The target is a peptidase A2 domain-containing protein from a Geodermatophilaceae bacterium, possibly one domain of the full protein. Its binding site consists of exposed strand edges, hydrophobic patches, several acidic side chains and the neighbouring loops.

Target sequence: MADVWLDGLDTGPLACLVDTGALRTRFSRALAELAGIDVDTSVSHVVVVGGIEVSAAPALVSLRMQGADETLGWEATVWFCDPWPFPFQLLGLEGFLQHFRVTLSAYHEWLECHPET

Starting minibinder, 72 residues: SIRFSPENGGSVLFFRADDDDDEESSFGVLLLPEPIKDPELREELRELLREMFKNNEFGNPEKMEKLQKFFQ

Predicted structure:
């Protein structure tokens, strides 16, 4: 079994949406608060995500994918958003897809991430 | 490498994220820490996500409540 984790967060692994149409990786602002991550509010701005207006501010964080015998960690700029009513966190081009060679089978329902760096 | 494909499956769900008429289609892949294995539930979640992305309905409280129940 494989899971995605945000360093500093001890409440559990993240439900994630890998979205090929998303430029930026975006998480709930509440996760930054729980993980003790200071976001850069001097560059915060309003964006629309899924038809919802949110305030987003960035931070550099450490993320991990944890499998049975292997852990892959990477550093990512994540945009932490408020409000965030989604039950999943968003993995986009920046902060996720640029770090991995991703192979997948929709028919067999699997996804595999190989580090590029 | 890390594979999201547990032994009994259900932790990965693919869905179409765009309008039917759009040439520039995209798709999404959910990575679920709690697997959903029931094929009828998986299809229901897939269609709900497709509708919500197609119609920008994440601001609809009834649809959002329905979506959130799959993650409980």
């Amino acid at each position: 079994m494989a899971d995605v984790w945000l360093d500093g967060l001890d409440t559990g692994p993240l439900a994630c949406l890998v979205d090929t149409g998303a430029l930026r990786t975006r998480f709930s602002r509440a996760l930054a608060e729980l993980a003790g991550i200071d976001v850069d509010t001097s560059v915060s701005h309003v964006v629309v995500v899924g038809g919802i207006e949110v305030s987003a501010a960035p931070a550099l964080v450490s993320l991990r994918m944890q499998g049975a015998d292997e852990t892959l960690g990477w550093e990512a700029t994540v945009w932490f958003c408020d409000p965030w009513p989604f039950p999943f966190q968003l993995l986009g081009l920046e902060g996720f897809l640029q770090h991995f060679r991703v192979t997948l089978s929709a028919y067999h329902e699997w996804l595999e991430c190989h580090p590029e760096t | 490498s890390i594979r999201f494909s547990p032994e009994n499956g259900g932790s990965v769900l693919f869905f179409r994220a765009d309008d039917d008429d759009d040439e520039e289609s995209s798709f999404g892949v959910l990575l679920l820490p709690e697997p959903i294995k029931d094929p009828e539930l998986r299809e229901e979640l897939r269609e709900l996500l497709r509708e919500m992305f197609k119609n920008n309905e994440f601001g609809n409280p009834e649809k959002m409540e329905k979506l959130q129940k799959f993650f409980q």

All structures and outcomes here were computed, and no affinity was measured. The starting binder paired its first strand with target L111 and C113 and its third with target C16 and V18, while its second helix lay against target P85 to F88. It served as the working design until a variant outperformed it.

The first variant combined F4→Y, E57→R and M64→V. Binder F4 had packed against target A2, D3, V4 and M65, binder M64 had touched target P85 and F86, and binder E57 had no steady partner. Predicted affinity fell sharply. Y4 lost target D3 and V4, V64 lost target F86, and R57 remained unengaged. A hydroxyl may fit poorly in the largely nonpolar pocket around binder position 4, though the shorter V64 could also be responsible.

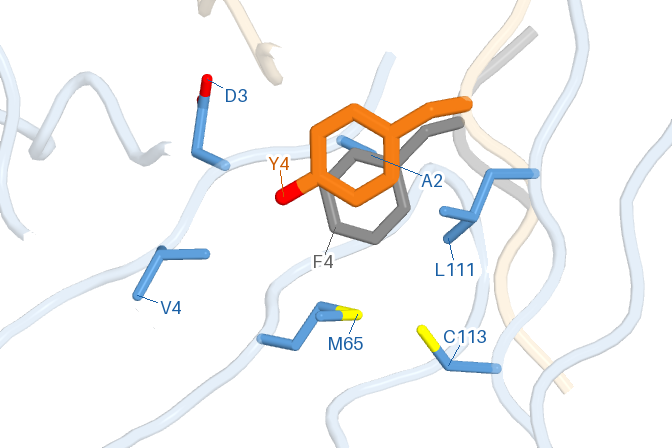
Binder F4→Y beside target A2, D3, V4 and M65, with the old side chain gray, the new one orange and target residues blue. Here and below, any dashes link polar atoms that lie close in one sampled model; the text counts only contacts that most of the models share.

L30→F and L31→N altered the third strand, where binder L30 touched target L17 and F88, and binder L31 touched target C16 and V18. The calculation strongly disfavored the pair. F30 kept its partners, while N31 traded its packing for a hydrogen bond to the backbone of target A2. That bond probably did not repay the loss of hydrophobic contact.

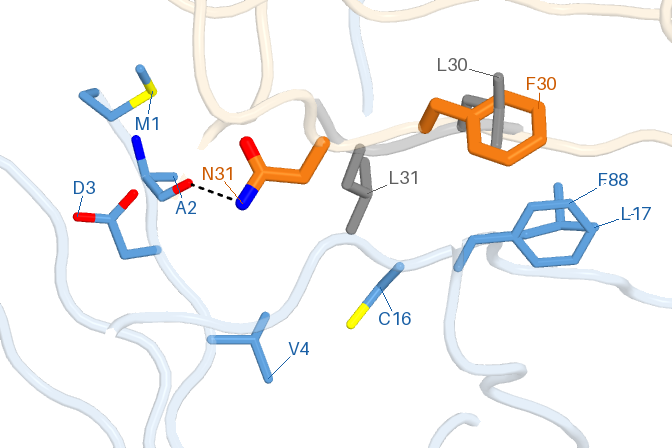
Binder L30→F and L31→N with target A2, C16, L17 and F88.

Next came S1→G, F14→N and F58→Q. Binder S1 had hydrogen-bonded to target E112, binder F14 had covered target L104, S105, A106, E109 and W110, and binder F58 had touched target G50, I52 and F86. The variant underperformed in silico. G1 kept only a backbone bond to target E70, N14 reached only target A106, and Q58 lost target I52. Any of these losses could have contributed.

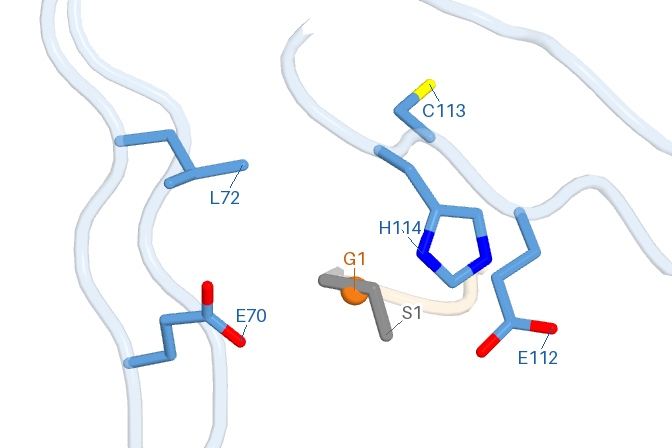
Binder S1→G near target E70, E112 and H114.

G28→Y and L31→Y replaced a binder glycine that grazed target L17 and V18 and the leucine packed on target C16 and V18. The predicted effect was negative. Y28 gained packing on target L17 and D19, but Y31 exchanged the leucine's packing for hydrogen bonds to target A2 and D3. That exchange may have outweighed any benefit at position 28.

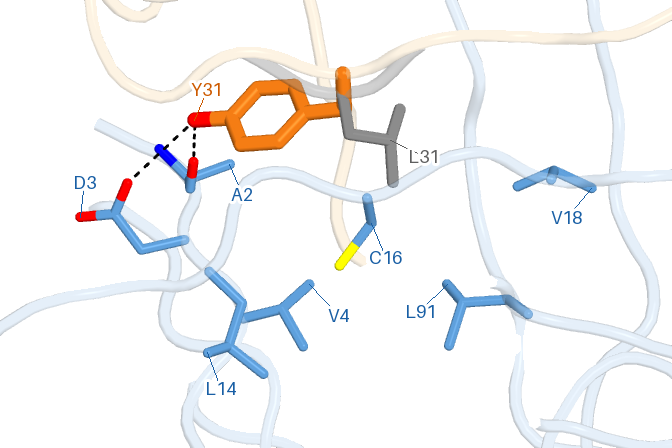
Binder L31→Y among target A2, D3, C16 and V18.

In the binder's second helix, M64→L and L67→V changed the residues resting on target P85 and F86 and on target P87, respectively. This was computed to be unfavorable. V67 still touched target P87, but L64 no longer reached target F86, suggesting that the shorter side chains covered this loop less well.

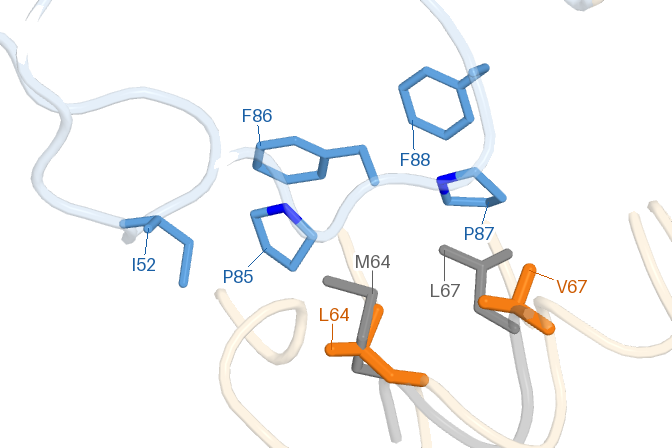
Binder M64→L and L67→V against target P85, F86 and P87.

S1→D and F58→Y changed the binder serine bonded to target E112 and the ring lying on target G50, I52 and F86. Predicted affinity dropped steeply. D1 gained a hydrogen bond to target H114 but placed a negative charge beside target E112, a plausible source of repulsion. Y58 kept its partners and added target F88, which binder F71 lost.

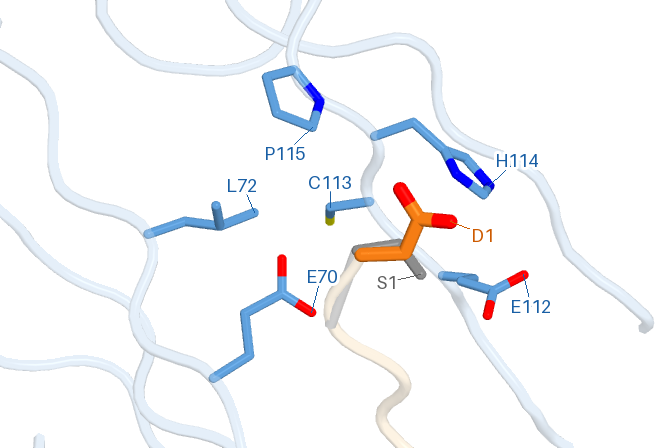
Binder S1→D beside target E70, E112 and H114.

Another variant carried V12→M, L31→Y and N56→Q, at binder residues that had touched target E109, the C16/V18 patch and G51, respectively. It was disfavored by the calculation. M12 kept its contact, and Q56 packed on target G50 and bonded to the backbone of target G51. Y31 again left the hydrophobic patch for target A2 and D3, making it the likeliest cause.

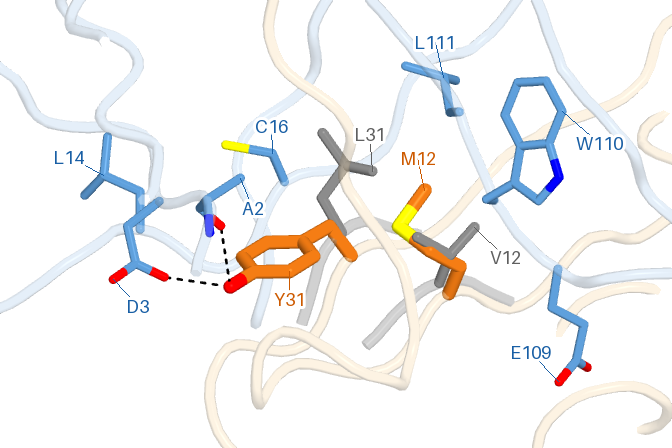
Binder V12→M and L31→Y with target A2, D3, C16 and E109.

F4→M and F58→Y changed two binder rings, one in the pocket of target A2, D3, V4 and M65, the other on target G50, I52 and F86. The combination underperformed in silico. M4 packed only on target A2 and L111, and Y58 lost target F86. Hydrophobicity alone may not suffice at position 4, where a flexible chain seemed to fill the pocket less fully.

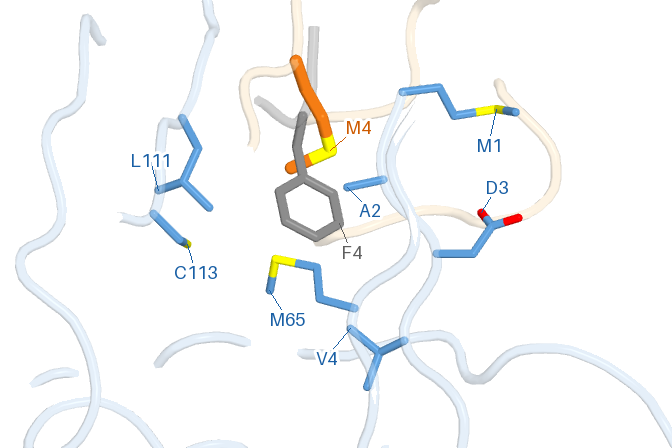
Binder F4→M near target A2, V4, M65 and L111.

S5→F, V12→H and F71→V were tried together. Binder S5 had only brushed target E109 and W110, binder V12 had touched target E109, and binder F71 had spanned target A15, P87 and F88. Predicted affinity fell. F5 reached target W110, but H12 had no steady contact and V71 kept only target P87. Binder F14 also lost target L104 to A106, so the cost may have been spread over both patches.

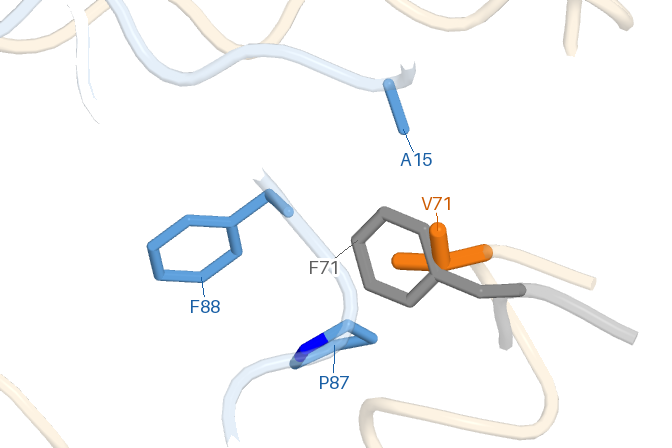
Binder F71→V with target A15, P87 and F88.

S26→G, P33→H and L49→K followed. Binder P33 had rested on target P13, L14 and A15, while binder S26 lay loosely by target D19 to G21 and binder L49 by target F88. The predicted effect was strongly negative. G26 stayed peripheral, and H33 bonded to target D3 but lost target L14 and A15. K49 formed a salt bridge with target E109 as binder R42 lost its own. The new polar contacts apparently did not compensate for disturbed packing.

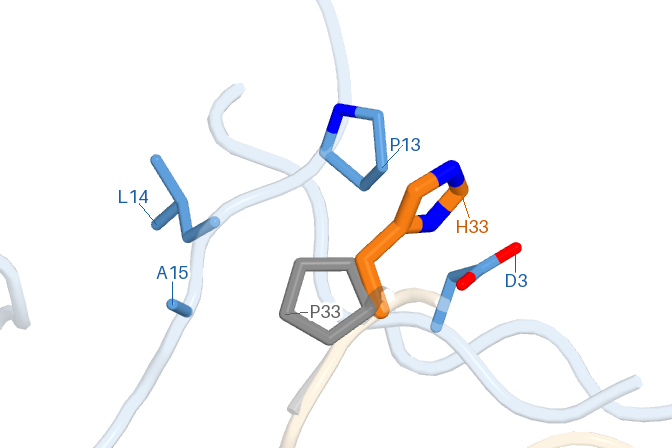
Binder P33→H near target D3, P13, L14 and A15.

S5→P, S26→N and R42→K changed two binder serines, lying loosely by target E109/W110 and D19 to G21, and the arginine paired with target E109. The result was computed to be unfavorable. Yet P5 packed on target W110, N26 bonded to target D19, and K42 kept the salt bridge. Apart from binder L31 slipping off target C16, the contacts offered little explanation.

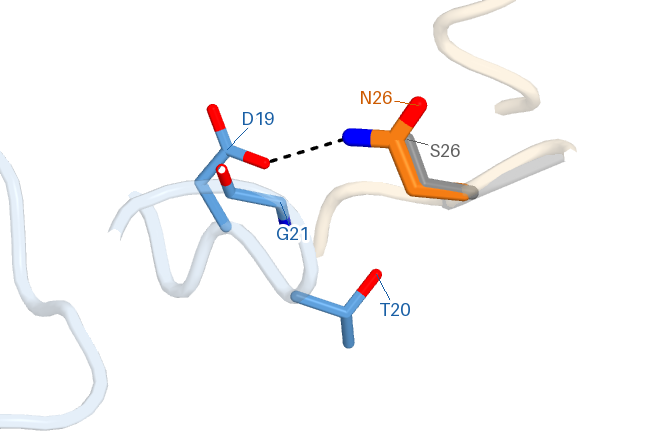
Binder S26→N beside target D19, T20 and G21.

S5→F, L31→A and F58→M replaced the binder serine near target W110, the leucine on target C16 and V18, and the ring on target G50, I52 and F86. This variant underperformed by a wide margin in silico. F5 made little contact, and M58 kept the ring's partners while adding a backbone bond to target G50. A31 retained only its strand pairing, so an underfilled hydrophobic patch was a likely cause.

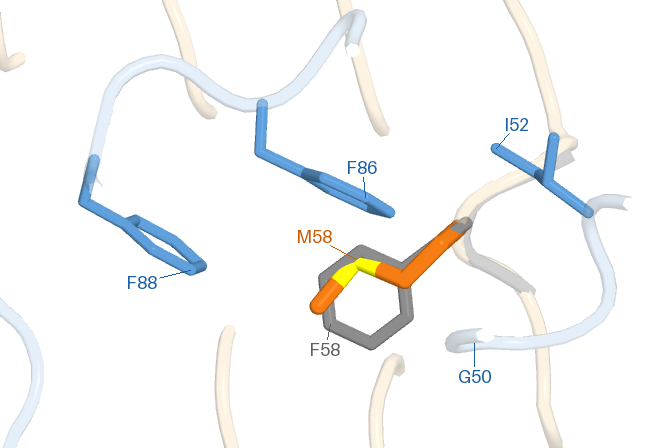
Binder F58→M with target G50, I52, F86 and F88.

F58→Y was then paired with L67→M, changing the binder ring on target G50, I52 and F86 and the leucine on target P87. Predicted affinity fell a long way. M67 kept its contact, but Y58 touched only target G50, and binder M64 and Q68 both lost target P85. The second helix appeared to sit less well, though neither mutation could be singled out.

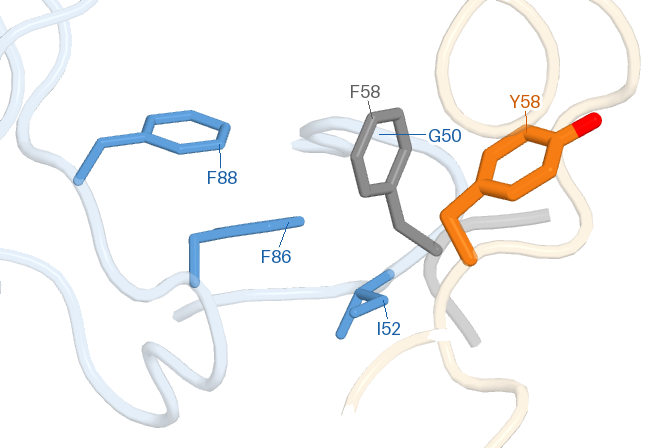
Binder F58→Y among target G50, I52, F86 and F88.

F15→I, L31→Y and R42→Q altered the binder's contacts with target L17, C16/V18 and E109, respectively. The calculation disfavored them heavily. I15 hardly reached target L17, neutral Q42 could not form the salt bridge, and Y31 again turned toward target A2 and D3. The three losses probably compounded.

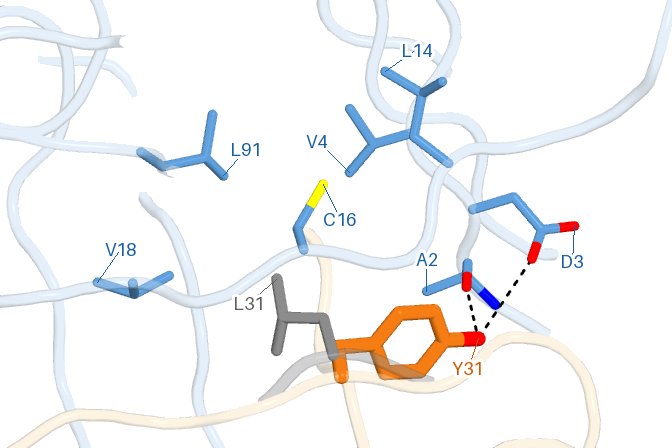
Binder L31→Y with target A2, D3, C16 and V18.

F4→H and F14→L replaced the binder rings in the target V4/M65 pocket and across the target loop from L104 to W110. The predicted effect was negative. H4 bonded to the backbone of target A2 but lost target D3, V4 and M65, while L14 kept only target L104 and A106. Both surfaces seemed to suit a broad, nonpolar ring better.

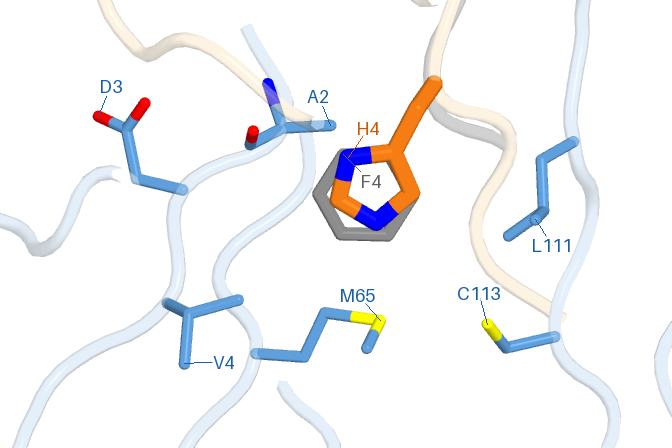
Binder F4→H near target A2, D3, V4 and M65.

F14→W, F27→L and F71→L changed three binder phenylalanines, which had covered the target loop from L104 to W110, target T20 and L104, and target A15, P87 and F88, respectively. Predicted affinity declined. W14 had no steady contact, L27 traded packing on target T20 for another backbone bond, and L71 kept only target P87. Tryptophan may have been too bulky at 14, and leucine too small at 71.

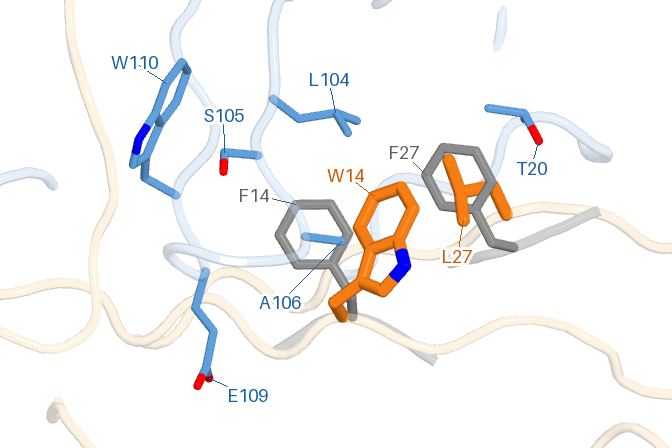
Binder F14→W and F27→L with target T20, L104, A106 and W110.

S5→G, S26→H and V29→I changed the binder serines near target E109/W110 and D19 to G21, and the valine that paired with target V18 and packed on target L111. The variant outperformed the working design in silico and replaced it. G5 remained peripheral, while H26 bonded to target D19 and packed on target T20 and G21. I29 kept its strand pairing, and the contact with target L111 passed to binder L31. Better packing along this strand may have helped, but N26 had made the same contacts as H26 in a disfavored variant, so they alone did not explain the gain.

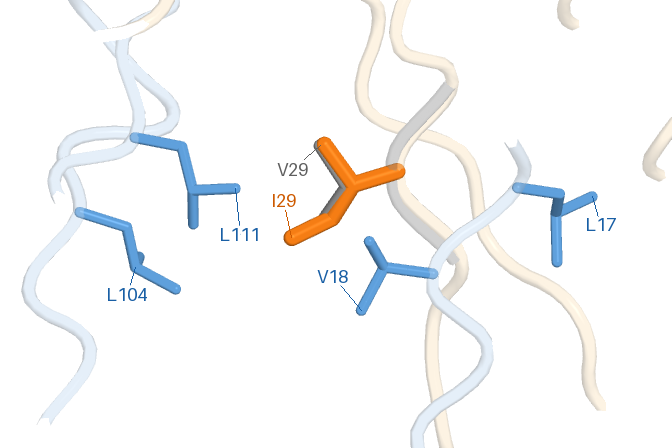
Binder V29→I beside target L17, V18, L104 and L111.

On that background came G28→F and N56→G. Binder G28 had only grazed target V18, and binder N56 now lay loosely by target G50 and G51. Predicted affinity rose, and both mutations were kept. F28 packed on target L17 and D19, while G56 stayed marginal. Binder D21 reached target V48, although binder H26 and F27 lost some packing and binder D19 came close to the like-charged target D19. The new ring probably covered an underused surface, as Y28 had, this time with L31 intact. A contribution from G56 could not be excluded.

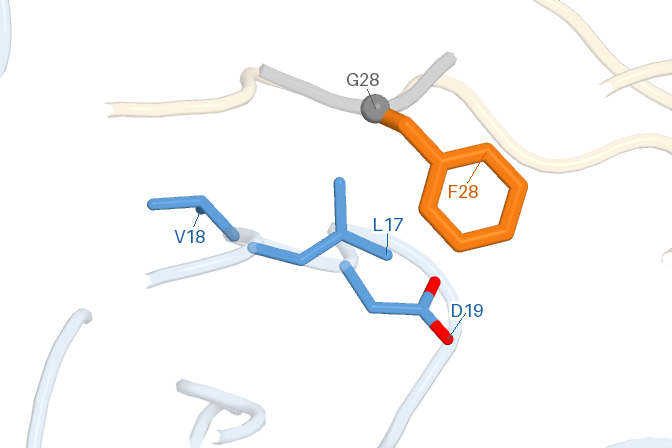
Binder G28→F against target L17, V18 and D19.

The best design carried S5→G, S26→H, G28→F, V29→I and N56→G. It far outperformed the start in silico, and its interface was predicted with confidence.

Final sequence: SIRFGPENGGSVLFFRADDDDDEESHFFILLLPEPIKDPELREELRELLREMFKNGEFGNPEKMEKLQKFFQ

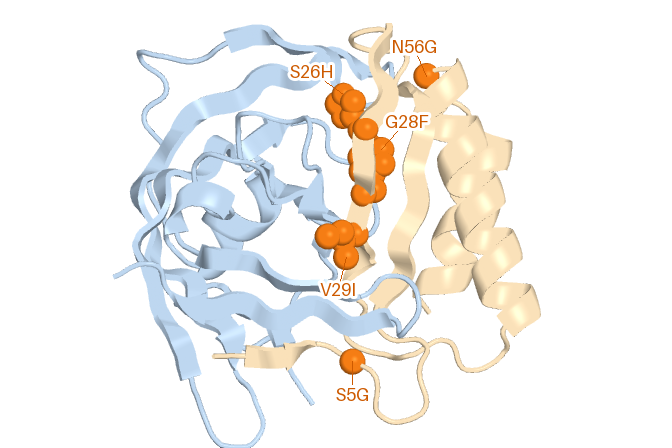
The final complex, with the target pale blue, the binder pale orange and side chains that differ from the start as orange spheres.

For this target, the predictions favored backbone pairing on both edges, with binder positions 2 and 4 against target C113 and L111, and positions 27, 29 and 31 against target T20, V18 and C16. They favored phenylalanine at binder 4, 14, 58 and 71 to cover the target's V4/M65 pocket, L104 to W110 loop, I52/F86 patch and P87/F88 patch, with leucine at binder 31 and proline at 33. The gains came with histidine at binder 26 beside target D19, phenylalanine at 28 over target L17, isoleucine at 29 and glycines at 5 and 56, although no mutation was tested alone. Beside target E112, the best design kept a small hydrogen-bonding serine at binder 1 and a salt-bridging arginine at 3. The calculations argued against an acid at binder 1, shorter side chains on the target's P85 to F88 loop, tyrosine at binder 58, and trading hydrophobic packing for hydrogen bonds at binder 4, 31 or 33.